Designing a nanobody against ribosomal protein bS20

The target is small ribosomal subunit protein bS20 from the Bacteroidota/Chlorobiota group: MPQHVSAEKRVRQTARRRARNRFNKVMMRNALKAVNTAATKDELAENIRQATRILDRLATKGLIHKNFAANRKSKMAHKLAAMAA

The starting nanobody, numbered sequentially rather than by an antibody scheme, is: QVQLVESGGGPVEAGGSLRLSCAASGRTRNIYAMAWFRQAPGKEREFLSVLRLKDGSTSIADSVKGRFTMSRDPAKITVYLQMNGLKPEDTAVYYCAAVFFNTGGLYPPPEAYFDWGQGTQVTVSS

Backbone model:
């Protein structure tokens, strides 16, 4: 039955999309954690670069709001500036 | 950024072997893991294997388990994919990719990788 086949395909597509979204959220969380736990200014700067790439991509995909991404980038920039020069 | 350069591809007869290499240069300091993917014509990129640089631990996709092995050079940021028992369906462009954060043991989907090599063609003739 075409309806039955369409429902099975829709279930598989939904499951793949949900897993991908969950992974992207875990990726963002781990990238932000790496920023918060950086021990040196060089490590912090690199971790901020990677976290920024992730935040921008997720905002483009609509998984996070652009304002959330901008707020996190501002907080990370402040943290970098406050770390001993 | 990081630059990834694959090598070792080429034509090979069915049943043969190839060893692919991927050398990382540039901003490599915080690479967490490196991975191999492949893309056959008309198909999506397929995960093959991932290696964590800190301890060399690897995971490999069931589709190539027993035939493909991933390893690293301990002296430099270079990973290898040893491919044995090659079949015509292994014909694809093979890509190296890098990730800079702990994935929590997950196999990242292709869109989670930001740094990719240009790929190396493997062609398996029957």
């Amino acid at each position: 039955m075409p309806q039955h086949v369409s429902a099975e395909k829709r279930v598989r597509q939904t499951a793949r999309r949900r897993a991908r979204n969950r992974f992207n959220k875990v990726m963002m969380r781990n990238a932000l954690k790496a920023v918060n736990t950086a021990a040196t200014k060089d490590e912090l700067a690199e971790n901020i670069r990677q976290a920024t790439r992730i935040l921008d991509r997720l905002a483009t995909k609509g998984l996070i709001h652009k304002n959330f991404a901008a707020n996190r980038k501002s907080k990370m920039a402040h943290k970098l500036a406050a770390m001993a020069a | 950024q990081v630059q990834l350069v694959e090598s070792g591809g080429g034509p090979v007869e069915a049943g043969g072997s190839l060893r692919l290499s991927c050398a990382a240069s540039g901003r490599t300091r915080n690479i967490y893991a490196m991975a191999w993917f492949r893309q056959a014509p008309g198909k999506e990129r397929e995960f093959l294997s991932v290696l964590r640089l800190k301890d060399g631990s690897t995971s490999i996709a069931d589709s190539v388990k027993g035939r493909f092995t991933m390893s690293r050079d301990p002296a430099k940021i270079t990973v290898y994919l040893q491919m044995n028992g090659l079949k015509p369906e292994d014909t694809a462009v093979y890509y190296c990719a890098a990730v800079f954060f702990n994935t929590g043991g997950l196999y990242p989907p292709p869109e989670a990788y930001f740094d990719w090599g240009q790929g190396t063609q493997v062609t398996v003739s029957s």

All structures and outcomes here are computed rather than measured, and real binding may differ.

1. What happens when the binder receives R29S in CDR1 and Y113R in CDR3? Result: The variant scores below the starting design, which remains the reference. Serine cannot reproduce the salt bridge from R29 to target D42, and R113 puts a positive charge where tyrosine grazed target R57. Either could hurt, but the variant has no reliable pose to inspect.

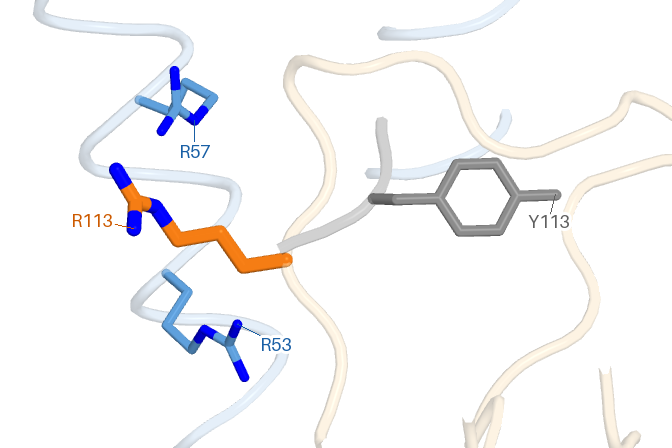
Binder Y113R beside target R53 and R57, with the old side chain gray, the new one orange and target residues blue. In every panel, a dashed line is a polar contact in that particular model; the description keeps to bonds found in a majority of the models.

2. How does the binder fare with N30R in CDR1 and F100M and F114N in CDR3? Result: The calculation disfavors them. In the reference, binder N30 hydrogen-bonds to target N47, F100 rests on target Q50, and F114 lies against target R53, I54 and R57. The new contacts are uncertain, though removing both rings plausibly costs packing.

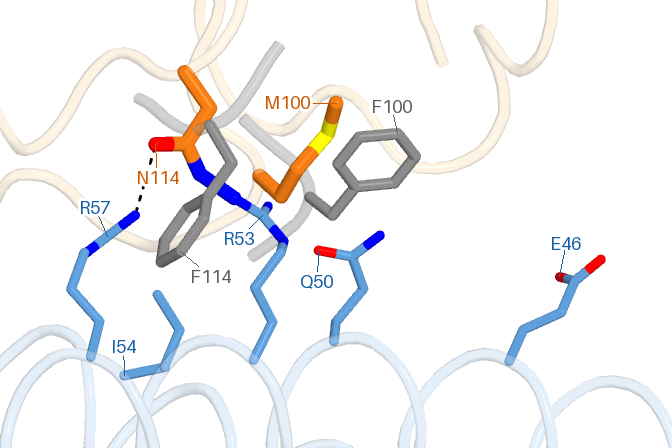
Binder F114N and F100M with target Q50, R53, I54 and R57.

3. What follows from F101Y, N102I and E111L, all in CDR3? Result: These replacements are predicted to impair binding. Leucine cannot keep the salt bridge from E111 to target R20, tyrosine adds a hydroxyl to the ring against target I54, and isoleucine alters the residue joined to target N30 by a backbone hydrogen bond. Without a dependable pose, these remain possible causes.

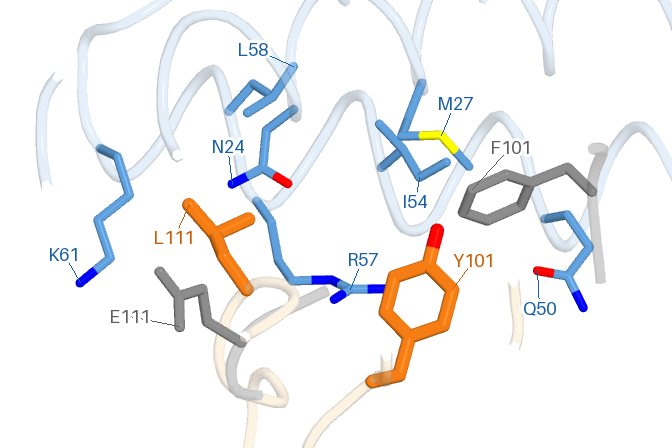
Binder E111L and F101Y among target N24, M27, I54 and R57.

4. What about R27N in CDR1 with F101L and F114I in CDR3? Result: Affinity is expected to fall. Binder R27 pairs with target E46 and packs against target R49 despite their like charges. Asparagine gives up that salt bridge, while both aromatic residues touching target I54 shrink. Where the new side chains settle is unclear.

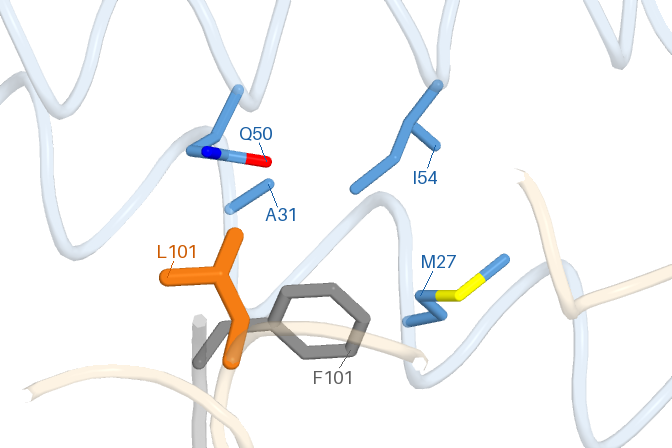
Binder F101L near target M27, A31, Q50 and I54.

5. Where do R27D in CDR1 and L106A and Y113N in CDR3 lead? Result: This variant scores below the reference. Binder L106 and Y113 only graze target F23 and R57, respectively, so suspicion falls on D27, which could repel target E46. No trustworthy pose is available to check that inference.

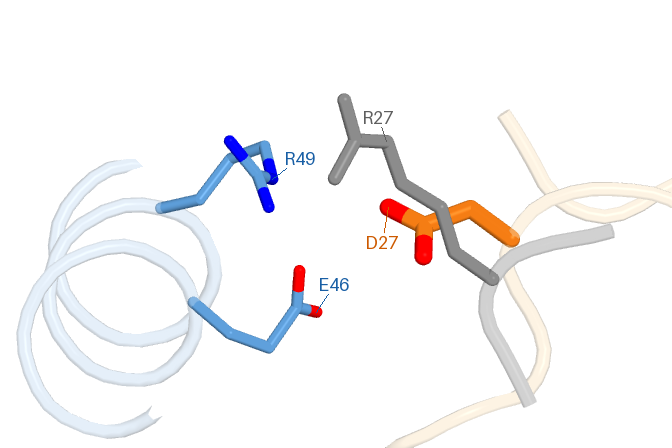
Binder R27D beside target E46 and R49.

6. What do N102D and F114L in CDR3 do? Result: They are predicted to improve binding greatly, and the variant becomes the reference. D102 keeps the backbone hydrogen bond to target N30. L114 stops packing on target R57 but stays against R53 and I54 and adds a backbone hydrogen bond to R53. Binder T103 shifts from target F23 to M27, while binder P109 and E111 gain contacts with target N24. The smaller leucine may let the loop seat better, although neither replacement is tested alone.

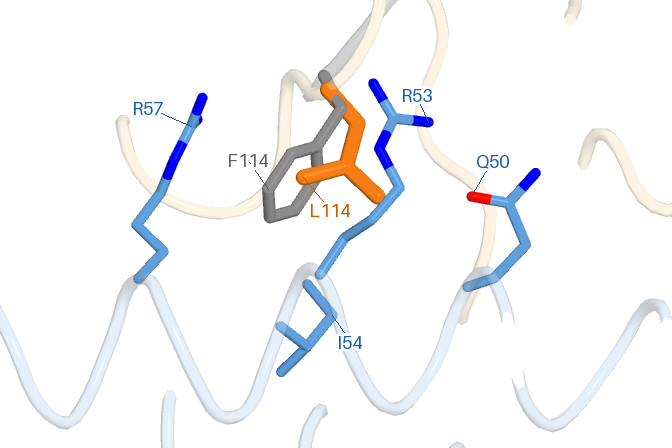
Binder F114L with target Q50, R53, I54 and R57.

7. How does the design respond to T103P and E111D in CDR3? Result: The pair is disfavored by the calculation. E111 reaches target R20, N24, R57, L58 and K61, whereas the shorter D111 makes only a salt bridge to K61. Proline loosens the contact with target M27. Gains elsewhere, including binder F101 against target N30 and A34, apparently do not compensate.

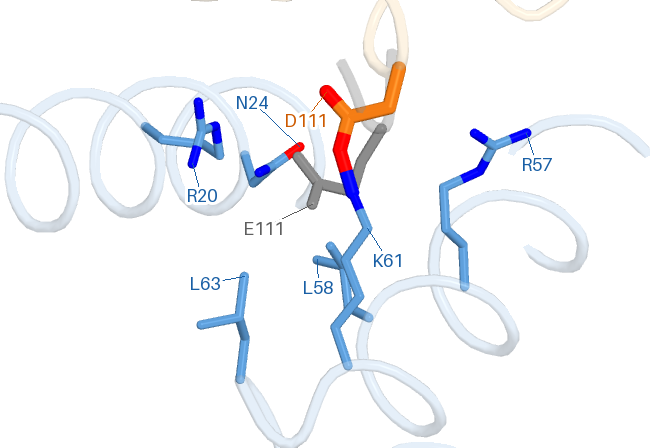
Binder E111D among target R20, N24, R57, L58 and K61.

8. What comes of R27Y in CDR1 with D102F and Y107P in CDR3? Result: They are expected to reduce affinity. Y27 packs along target E43, E46 and N47 and hydrogen-bonds to N47, but the E46 salt bridge is gone. F102 trades the backbone hydrogen bond to target N30 for packing on target F23 and V26, and P107 has no steady partner. The added packing seems not to repay the lost contacts.

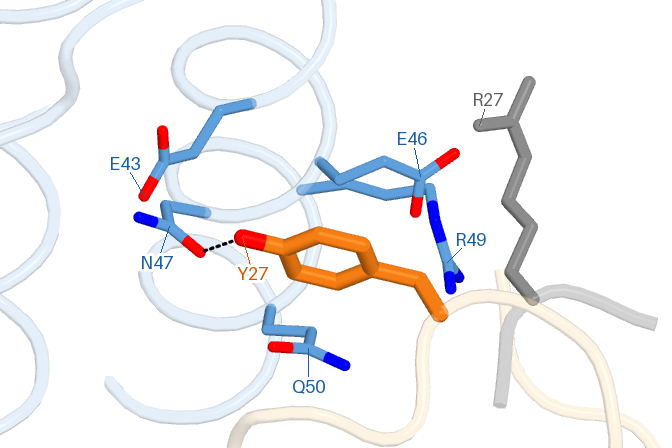
Binder R27Y with target E43, E46, N47 and R49.

9. What if CDR3 takes T103P and P109R? Result: The variant scores far below the reference. P103 loses the packing on target M27, and R109 keeps target F23 but leaves N24. Binder E111, though unchanged, loses its salt bridge to target R20 and its hydrogen bond to N24, suggesting a disturbance that spreads along the loop.

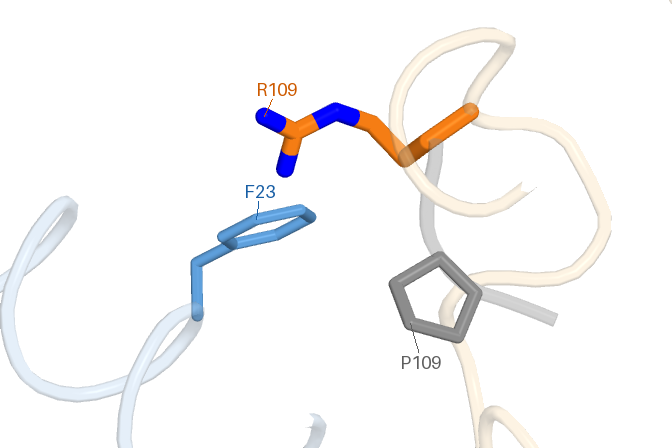
Binder P109R beside target F23, with the old binder superimposed on the new pose.

10. How do L106F, P109R and E111D in CDR3 fare together? Result: The calculation favors them, and all three enter the reference. L106 had no steady contact, but F106 packs on target R22, F23 and V26. R109 and D111 also lie against target F23, and D111 retains the backbone hydrogen bond to target R57. Both appeared in disfavored variants, so their effect may depend on context, perhaps on the new ring covering this largely hydrophobic patch.

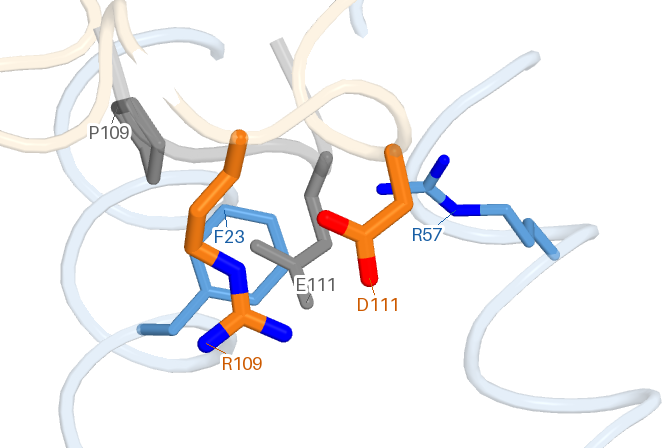
Binder E111D and P109R with target F23 and R57, the old binder overlaid on the new pose.

11. What is the effect of F101L and A112R in CDR3? Result: Binding is predicted to be severely impaired. In the reference, F101 covers target M27, N30, A31 and I54, and A112 sits against target F23 and M27. A long, charged arginine may not fit the alanine's space, and leucine changes the shape at 101. The variant cannot be placed reliably.

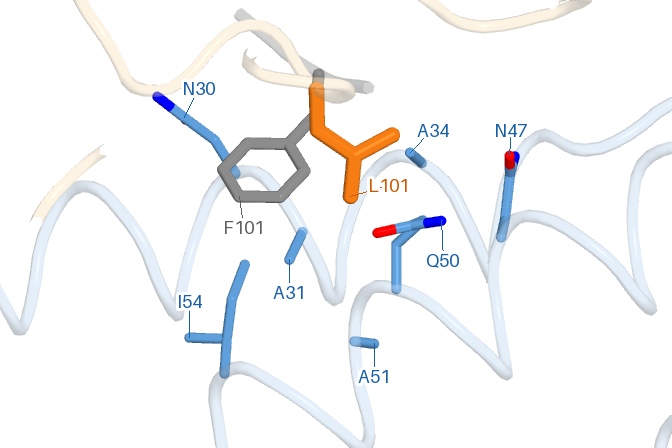
Binder F101L among target N30, A31, A34 and I54.

12. What happens with V99T, F101T and T103P in CDR3? Result: They are expected to enhance affinity, making this the reference. T101 touches the same target residues as phenylalanine did, so that patch appears not to require a ring. T99 and P103 only brush target M27, with P103 also near V26. Binder D102 gains packing on target N30, while A112 leaves target M27 and L114 leaves target I54. These contacts do not clearly explain the gain.

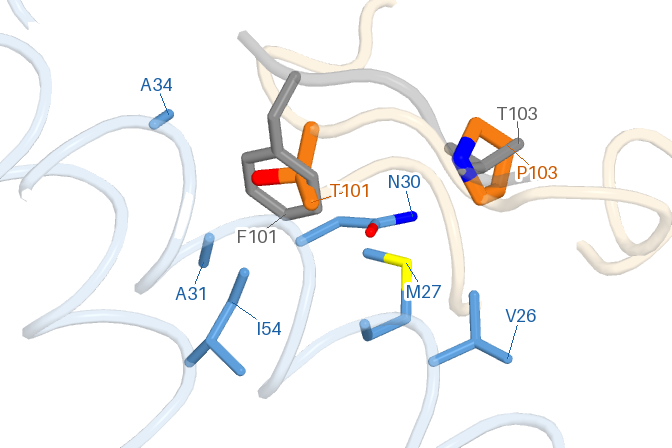
Binder F101T and T103P with target V26, M27, N30, A31 and I54.

13. What about binder N30E in CDR1 with T99V and A112Y in CDR3? Result: The calculation strongly disfavors this variant. Binder N30 lies against target E46 and hydrogen-bonds to N47, so glutamate could meet repulsion. Tyrosine at 112 may crowd target F23, while 99 merely returns to valine. The pose is too uncertain to distinguish these effects.

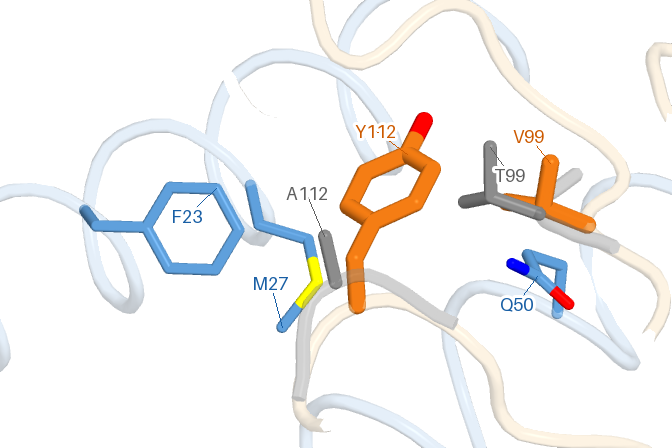
Binder A112Y and T99V near target F23, M27 and Q50.

14. Where do R27E in CDR1 and D102E and G104L in CDR3 leave the design? Result: It scores far below the reference. E27 would confront target E46 with a like charge, E102 lengthens a side chain resting on target N30, and L104 adds bulk where glycine skims target V26 and N30. Any could contribute, and no convincing pose emerges.

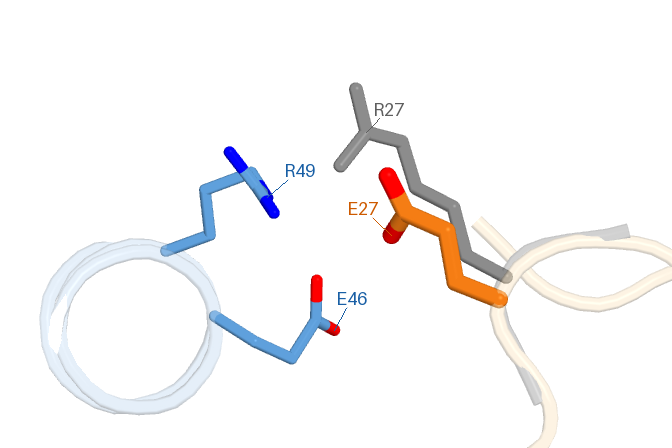
Binder R27E with target E46 and R49, the variant superimposed on the earlier design's pose.

15. What follows from P103E, R109V and D111I in CDR3? Result: A large drop in affinity is expected. Binder R109 and D111 both pack on target F23, and D111 makes the backbone hydrogen bond to target R57. Introducing beta-branched residues while removing proline could reshape the loop, but the new arrangement is unresolved.

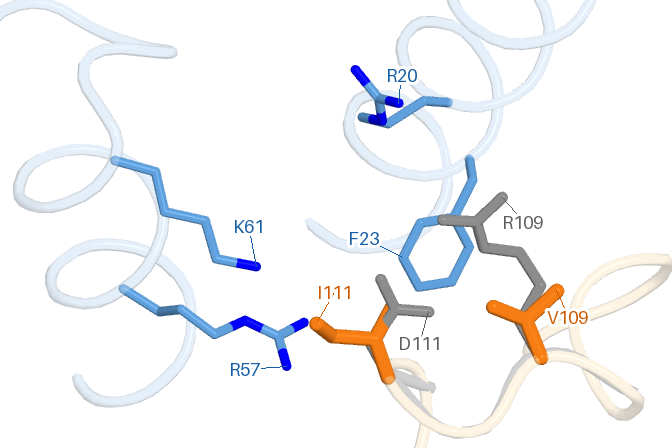
Binder D111I and R109V with target R20, F23, R57 and K61, the variant overlaid on the earlier design's pose.

16. How do R27N and R29K in CDR1 fare with D102I in CDR3? Result: They are predicted to impair binding sharply. R29 only grazes target D42 and E46, and lysine preserves its charge. Likelier causes are losing the salt bridge from R27 to target E46 and placing nonpolar isoleucine against target N30, though the variant's placement is uncertain.

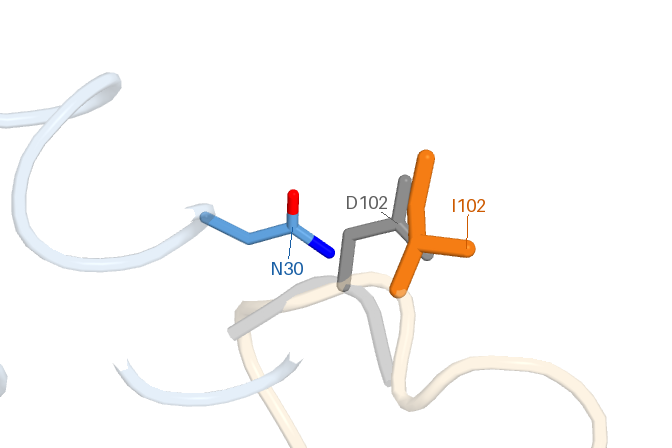
Binder D102I beside target N30.

The best design is variant 12, which carries V99T, F101T, N102D, T103P, L106F, P109R, E111D and F114L. It scores far above the start and has a confidently predicted interface.

Its sequence is: QVQLVESGGGPVEAGGSLRLSCAASGRTRNIYAMAWFRQAPGKEREFLSVLRLKDGSTSIADSVKGRFTMSRDPAKITVYLQMNGLKPEDTAVYYCAATFTDPGGFYPRPDAYLDWGQGTQVTVSS

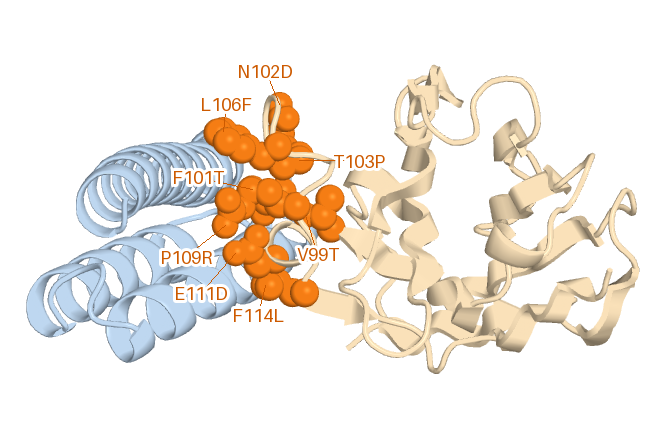
The final complex, with the target pale blue, the binder pale orange and side chains that differ from the start as orange spheres.

What does this target want from a binder? Because replacements always come in groups, preferences at single positions are inferences. In CDR1, the predictions favor arginine at 27 to pair with target E46 and a neutral hydrogen-bonding residue at 30 for target N47. In CDR3, they favor surrounding target F23 with an aromatic residue at 106, a small one at 112, and R109 and D111 alongside. Binder F100 covers target Q50, threonine or phenylalanine at 101 meets the patch around target M27 and I54, and a short polar residue at 102 engages target N30. Leucine at 114 and aspartate at 115 hold target R53 through packing, a backbone hydrogen bond and a salt bridge.

The predictions disfavor variants with acidic residues at binder 27 or 30, bulky ones at 112, or hydrophobic ones at 102. They also suggest judging CDR3 replacements in combination, since T103P, P109R and E111D each appear in disfavored variants and all belong to the best design.